# An antibody Fv against an HPt domain from Arthrobacter

The binder covered a mostly helical surface of an HPt domain-containing protein from Arthrobacter. This surface joined helices near the start of the sequence to the last helix and its tail, and it mixed charged side chains with exposed aromatic rings. All structures and effects described here came from computation, and none was measured.

Target: MAALPAAAPLVDPAALQDLGVQLDSPAVAKGFARDYTKMWDQRYRSLASALERGDLAGSMDAVLSLKTSSAMVGGLRLAQLAGELEGALRAGDMDHALSLLHDVAERGDETVDELQFSYVLWES

Starting Fv: VH: QVQLQQSGPELVRPGVSVKISCKGSGYTFKSSYMHWVKQSHAESLEWIGVIFAADGETNYNQKFKDKATMTVDISSSTAYLELARLTSEDSAIYYCARQDLTEPRLDYWGQGTLVTVSS VL: DIVMTQTPKFLLVSAGDKVTITCKASQSLSDRLTWYQQKPGQSPKLLIYYSSSRYAGVPDRFTGSGYGTDFTFTISTVQAEDLAVYFCQQLNSSPATFGGGTKVEIK

Residues were numbered sequentially along each chain, without an antibody numbering scheme. Each mutant was built from and compared with the template, the best design up to that point.

## Mutant 1

Heavy-chain Asn59→Asp + light-chain Ser93→Ala had a strongly negative predicted effect. No reliable complex was obtained, and the starting design remained the template. Asn59, in CDR-H2, had rested against target Trp122 and hydrogen-bonded to the backbone of Glu123, while Ser93 in CDR-L3 only grazed Trp122. A carboxylate may have been unwelcome beside that acidic tail.

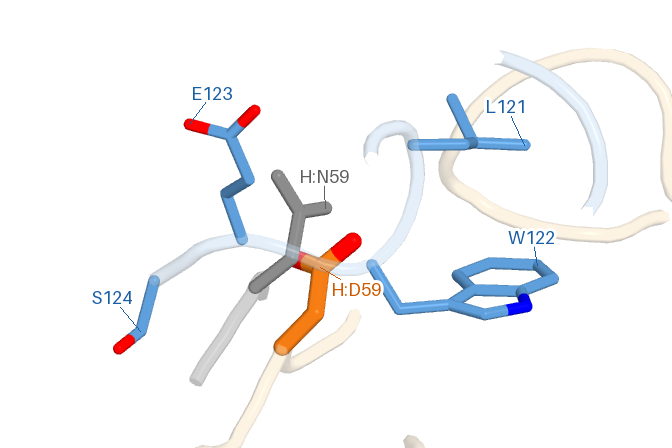
Heavy-chain Asn59→Asp near target Trp122 and Glu123, with the old side chain gray, the new one orange and target residues blue. In every panel, a dashed line is a polar contact in that particular model; a bond that most other predictions lack is treated as absent in the text.

## Mutant 2

For heavy-chain Tyr33→Phe + Thr102→Gly, the predicted effect was strongly positive, and this became the template. In CDR-H1, Phe33 gave up a hydrogen bond to the backbone of target Tyr119 but lay against Lys30, Tyr119 and Val120. In CDR-H3, Gly102 traded threonine's contacts with target Pro13, Gln17 and Tyr119 for a backbone-to-backbone hydrogen bond with Ser118. Heavy-chain Gln99 also bonded to the Ser118 backbone. Trimming both side chains may have allowed a closer fit.

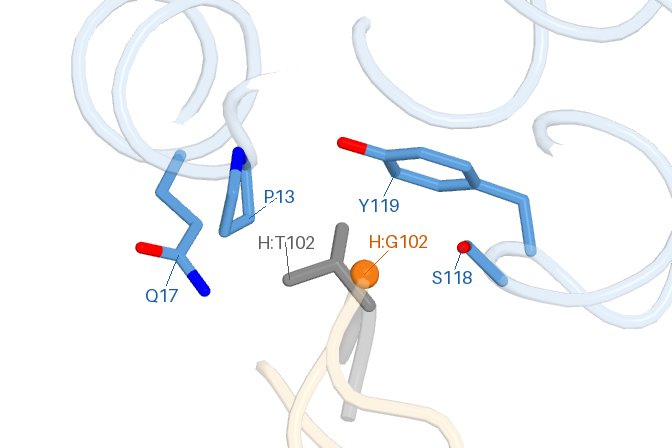
Heavy-chain Thr102→Gly with target Pro13, Gln17, Ser118 and Tyr119.

## Mutant 3

Heavy-chain Ala54→Gly + light-chain Ser94→Pro gave a positive predicted effect, and both were carried forward. Ala54 in CDR-H2 had touched target Pro26. Glycine merely brushed Ala27, which heavy-chain Phe52 now reached, and heavy-chain Lys30 gained a hydrogen bond to the backbone of target Asp24. Pro94 kept serine's contact with target Trp122, although light-chain Asn92 lost a hydrogen bond there. Glycine may have eased crowding, or proline may have steadied CDR-L3.

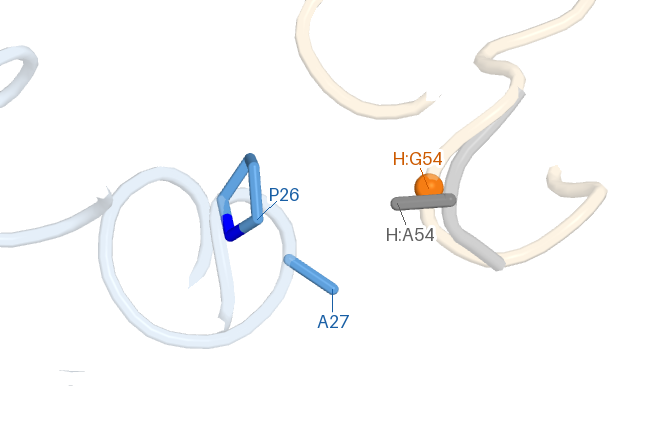
Heavy-chain Ala54→Gly beside target Pro26 and Ala27.

## Mutant 4

With heavy-chain Pro104→Leu + light-chain Pro94→Ile, the predicted effect was large and negative, so the template stood. Leu104 in CDR-H3 retained target Phe117 but lost Ser118, and Ile94 still met Trp122. Other contacts shifted both ways, with light-chain Tyr50 leaving Phe117 as Asn92 reached it. These exchanges explained little, though removing the prolines may have loosened both loops.

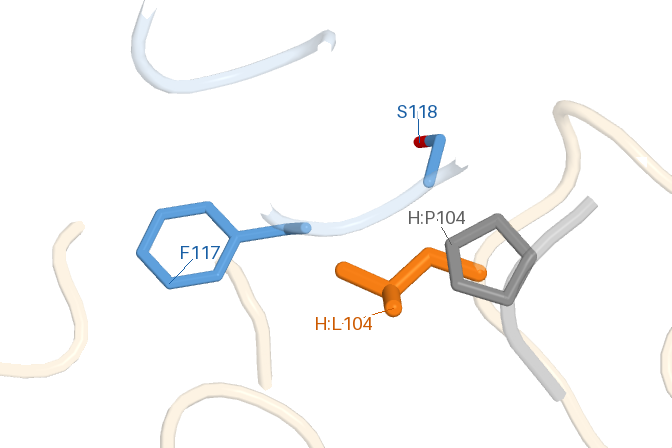
Heavy-chain Pro104→Leu beside target Phe117 and Ser118.

## Mutant 5

Heavy-chain Gly54→Ile + light-chain Tyr50→Ser was strongly negative in its predicted effect and was discarded. It yielded no dependable model of the complex. Tyr50 in CDR-L2 had hydrogen-bonded to target Glu114 and leaned on Phe117, a double role for which serine was probably too short. Isoleucine may also have crowded target Ala27.

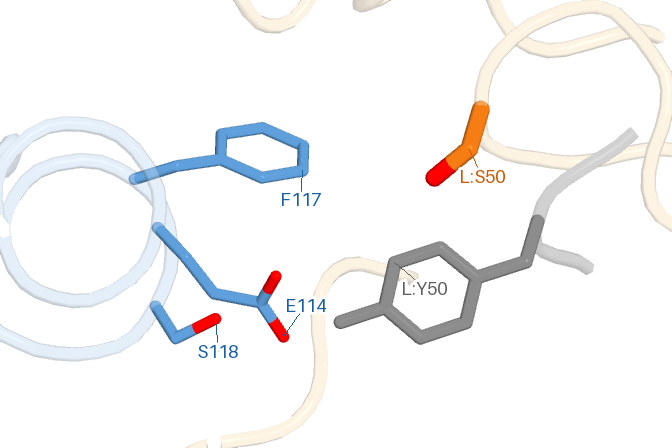
Light-chain Tyr50→Ser with target Glu114, Phe117 and Ser118.

## Mutant 6

The predicted effect of heavy-chain Gly54→Ala + Glu57→Ala was sharply negative, and neither was kept. Glu57 in CDR-H2 had formed salt bridges with target Lys30 and Arg34, which alanine could not replace. The restored Ala54 only skimmed target Pro26 and Ala27, and the hydrogen bond to Asp24 disappeared. Losing the charge pairing was a plausible cause, though not an isolated one.

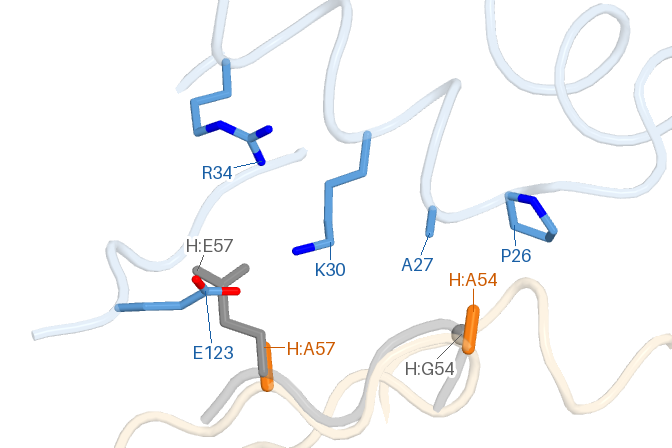
Heavy-chain Gly54→Ala + Glu57→Ala with target Pro26, Ala27, Lys30 and Arg34.

## Mutant 7

Heavy-chain Phe52→Asp + light-chain Ser93→Met produced a large negative predicted effect, leaving the template unchanged. The CDR-H2 ring had covered target Pro26, Ala27 and Lys30. Aspartate formed a salt bridge with that lysine instead, while heavy-chain Lys30 lost its bonds to target Asp24. Met93, like serine, hardly reached target Trp122. The new ion pair apparently could not make up for the lost nonpolar cover.

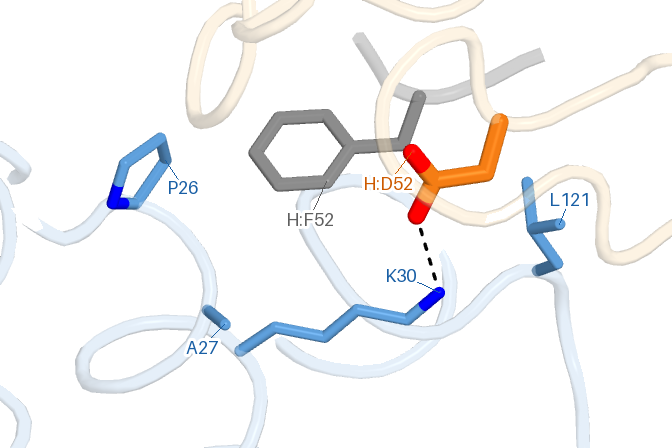
Heavy-chain Phe52→Asp with target Pro26, Ala27 and Lys30.

## Mutant 8

Heavy-chain Ser31→Arg + Asn59→Arg had a negative predicted effect and was set aside. Arg31 in CDR-H1 touched target Pro26, as serine had. Arg59 replaced packing against target Trp122 with a hydrogen bond to its backbone, but brought a positive charge close to Arg34. That repulsion may have contributed, as may the loss of hydrogen bonds to target Asp24 and Gln17.

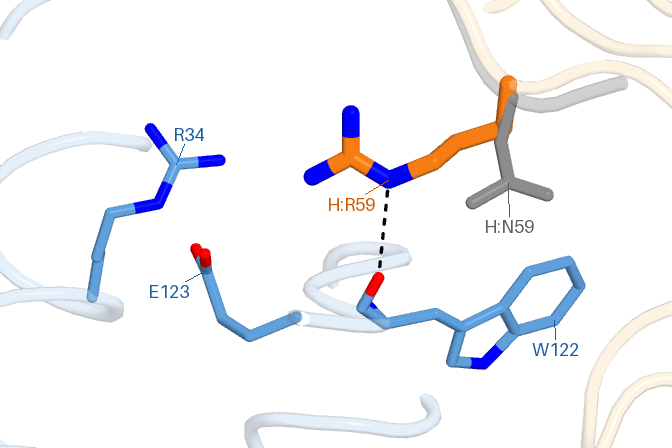
Heavy-chain Asn59→Arg with target Arg34, Trp122 and Glu123.

## Mutant 9

For heavy-chain Glu57→Thr + Leu101→Ala, the prediction was strongly negative, and the template was retained. The complex could not be placed with confidence. Threonine lacked the charge to pair with target Lys30 and Arg34, and alanine removed most of a CDR-H3 side chain that had lain against target Lys30 and Tyr119. Either loss could have been responsible.

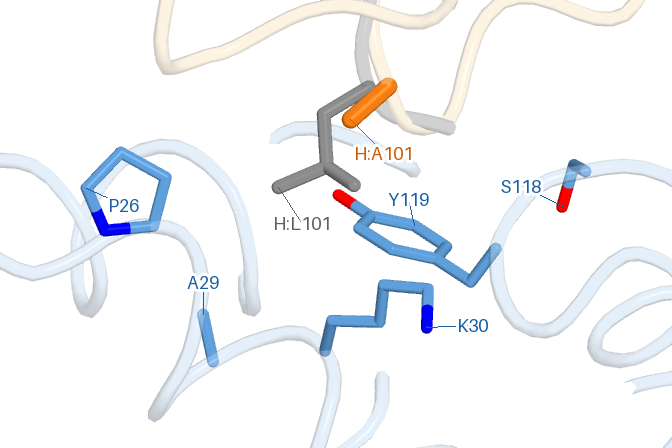
Heavy-chain Leu101→Ala with target Pro26, Ala29, Lys30 and Tyr119.

## Mutant 10

Heavy-chain Gly54→Ser + Gly102→Ser had a markedly negative predicted effect and went no further. Ser54 gained contact with target Pro26 and a hydrogen bond to the Ala27 backbone. Ser102 touched target Pro13 and Tyr119 but lost the backbone bond to Ser118. The added contacts did not account for the result, which suggested that at least one loop needed glycine's small size or backbone freedom.

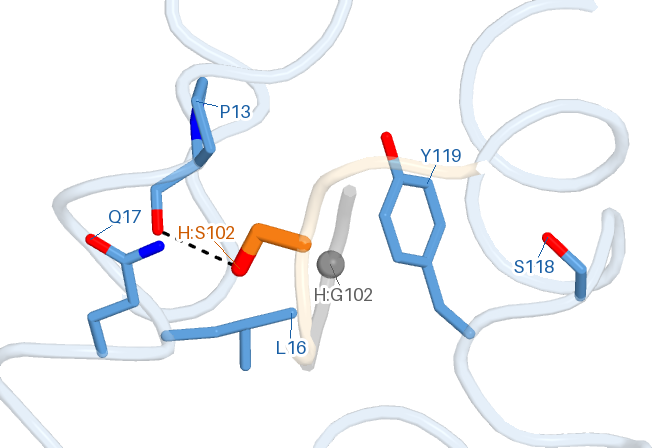
Heavy-chain Gly102→Ser with target Pro13, Ser118 and Tyr119.

## Mutant 11

Light-chain Tyr50→Phe + Asn92→His carried a large negative predicted effect, and the template stayed. Phe50 still met target Phe117 but, having no hydroxyl, lost the hydrogen bond to Glu114. The salt bridge from light-chain Arg32 to Glu114 vanished too. His92 in CDR-L3 remained as peripheral as asparagine, so the abandoned glutamate seemed the likelier explanation.

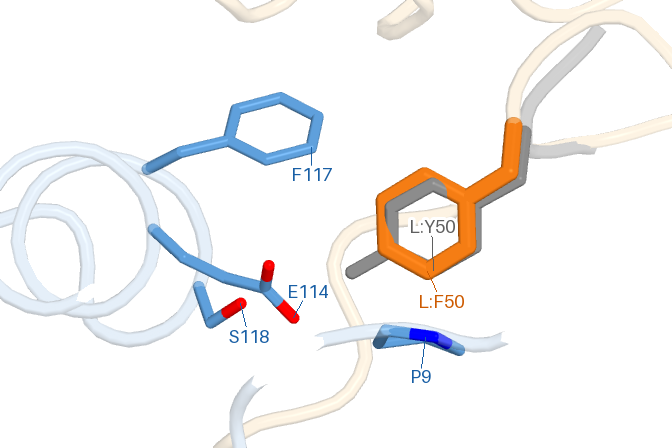
Light-chain Tyr50→Phe with target Glu114 and Phe117.

## Mutant 12

With heavy-chain Ser31→Phe + Leu101→Phe, the predicted effect was positive, and the mutant became the template. Phe31 extended serine's contact with target Pro26 to Gly20 and Val21. Phe101 kept leucine's contacts with target Lys30 and Tyr119 and its backbone bond to Gln17, and also reached Leu16, Pro26 and Ala29. Broader burial of nonpolar surface probably outweighed the loss of the bond between heavy-chain Gly102 and target Ser118.

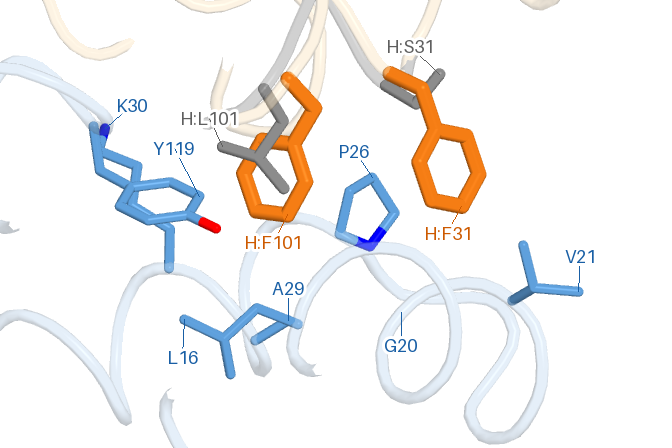
Heavy-chain Ser31→Phe + Leu101→Phe with target Leu16, Gly20, Val21, Pro26, Ala29 and Tyr119.

## Mutant 13

The predicted effect of heavy-chain Glu57→Leu + Gly102→Val was strongly negative, and both were dropped. Leu57 touched target Glu123 in place of the salt bridges to Lys30 and Arg34. Val102 pressed against target Pro13 and Gln17, while heavy-chain Phe33 lost Tyr119 and Val120, and Gln99 lost its bond to Ser118. The branched side chain may have pushed the neighbouring loops away from the last helix.

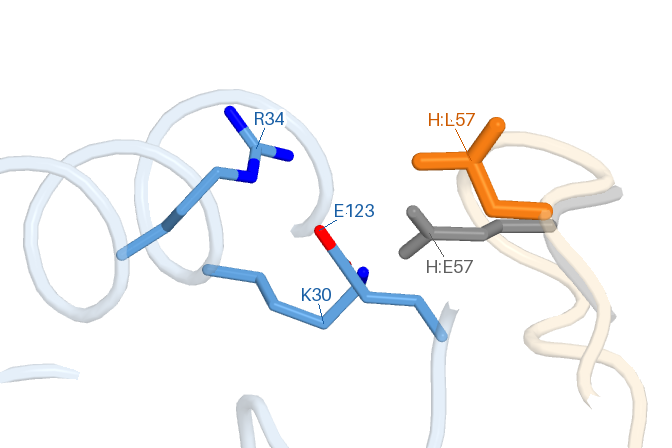
Heavy-chain Glu57→Leu with target Lys30, Arg34 and Glu123.

## Mutant 14

Heavy-chain Phe101→Tyr + Gly102→Asp gave a strongly negative predicted effect and was not adopted. No trustworthy binding arrangement emerged. Tyrosine would have carried a hydroxyl into the largely nonpolar site by target Leu16 and Ala29, and aspartate would have put a charge in the narrow space by Pro13 and Tyr119. Either might have been costly to bury.

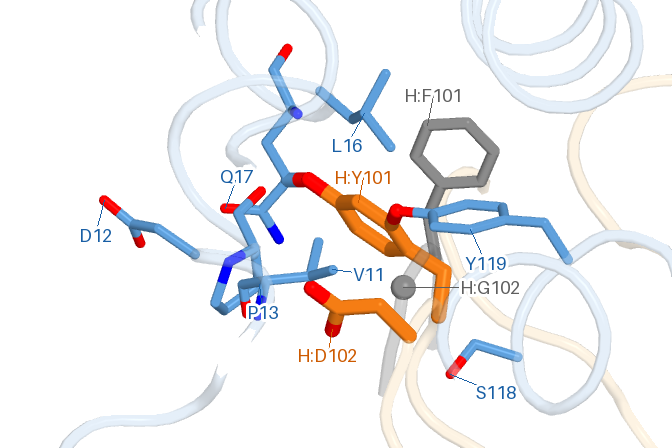
Heavy-chain Phe101→Tyr + Gly102→Asp with target Pro13, Leu16, Gln17 and Tyr119.

## Mutant 15

For heavy-chain Gln99→Val + light-chain Tyr50→Leu, the predicted effect was large and negative, so the template held. Val99 in CDR-H3 lost the hydrogen bond to target Ser118 and made no lasting contact. Leu50 lost target Glu114 and scarcely reached Phe117. Heavy-chain Phe101 also gave up target Pro26 and its bond to Gln17, suggesting a wider shift that a new salt bridge from light-chain Arg32 to target Asp113 did not offset.

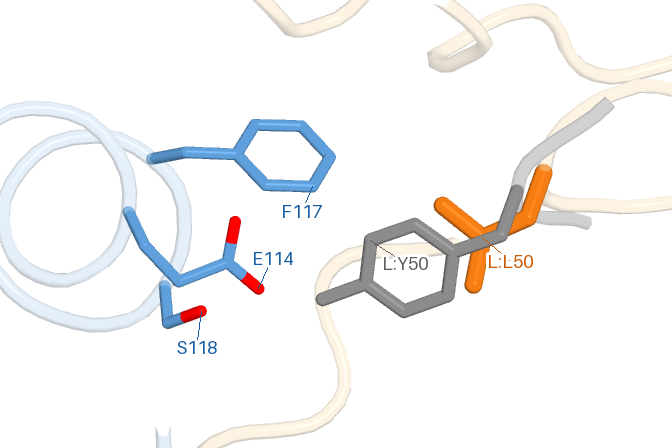
Light-chain Tyr50→Leu with target Glu114, Phe117 and Ser118.

## What the target favored

Mutant 12 was the best design, with a confidently modelled interface and a strongly positive predicted effect relative to the start. It carried heavy-chain Ser31→Phe + Tyr33→Phe + Ala54→Gly + Leu101→Phe + Thr102→Gly and light-chain Ser94→Pro.

Final Fv: VH: QVQLQQSGPELVRPGVSVKISCKGSGYTFKFSFMHWVKQSHAESLEWIGVIFAGDGETNYNQKFKDKATMTVDISSSTAYLELARLTSEDSAIYYCARQDFGEPRLDYWGQGTLVTVSS VL: DIVMTQTPKFLLVSAGDKVTITCKASQSLSDRLTWYQQKPGQSPKLLIYYSSSRYAGVPDRFTGSGYGTDFTFTISTVQAEDLAVYFCQQLNSPPATFGGGTKVEIK

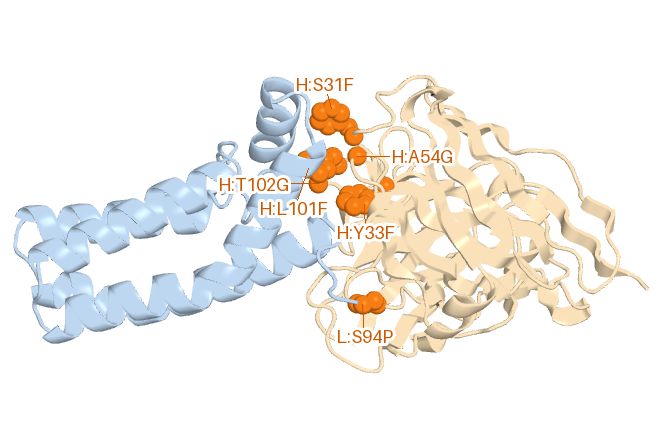
The final complex, with the target pale blue, the binder pale orange and side chains that differ from the start as orange spheres.

Because mutations came in pairs, the preference at any single position remained an inference. The predictions favored phenylalanine at heavy-chain 31, 33, 52 and 101, covering the target from Leu16 to Lys30 and around Tyr119. They favored glycine at heavy-chain 54 and 102, and proline at heavy-chain 104 and light-chain 94, against target Phe117 and Trp122 respectively.

Around these, the predictions favored matched polar partners: heavy-chain Glu57 for target Lys30 and Arg34, heavy-chain Lys30 for Asp24, heavy-chain Gln99 for the Ser118 backbone, and light-chain Arg32 and Tyr50 for Glu114. They argued against enlarging the glycines, placing either charge at heavy-chain 59, trading the ring at heavy-chain 52 for an ion pair, and removing the side chains that paired with target Lys30, Arg34 and Glu114.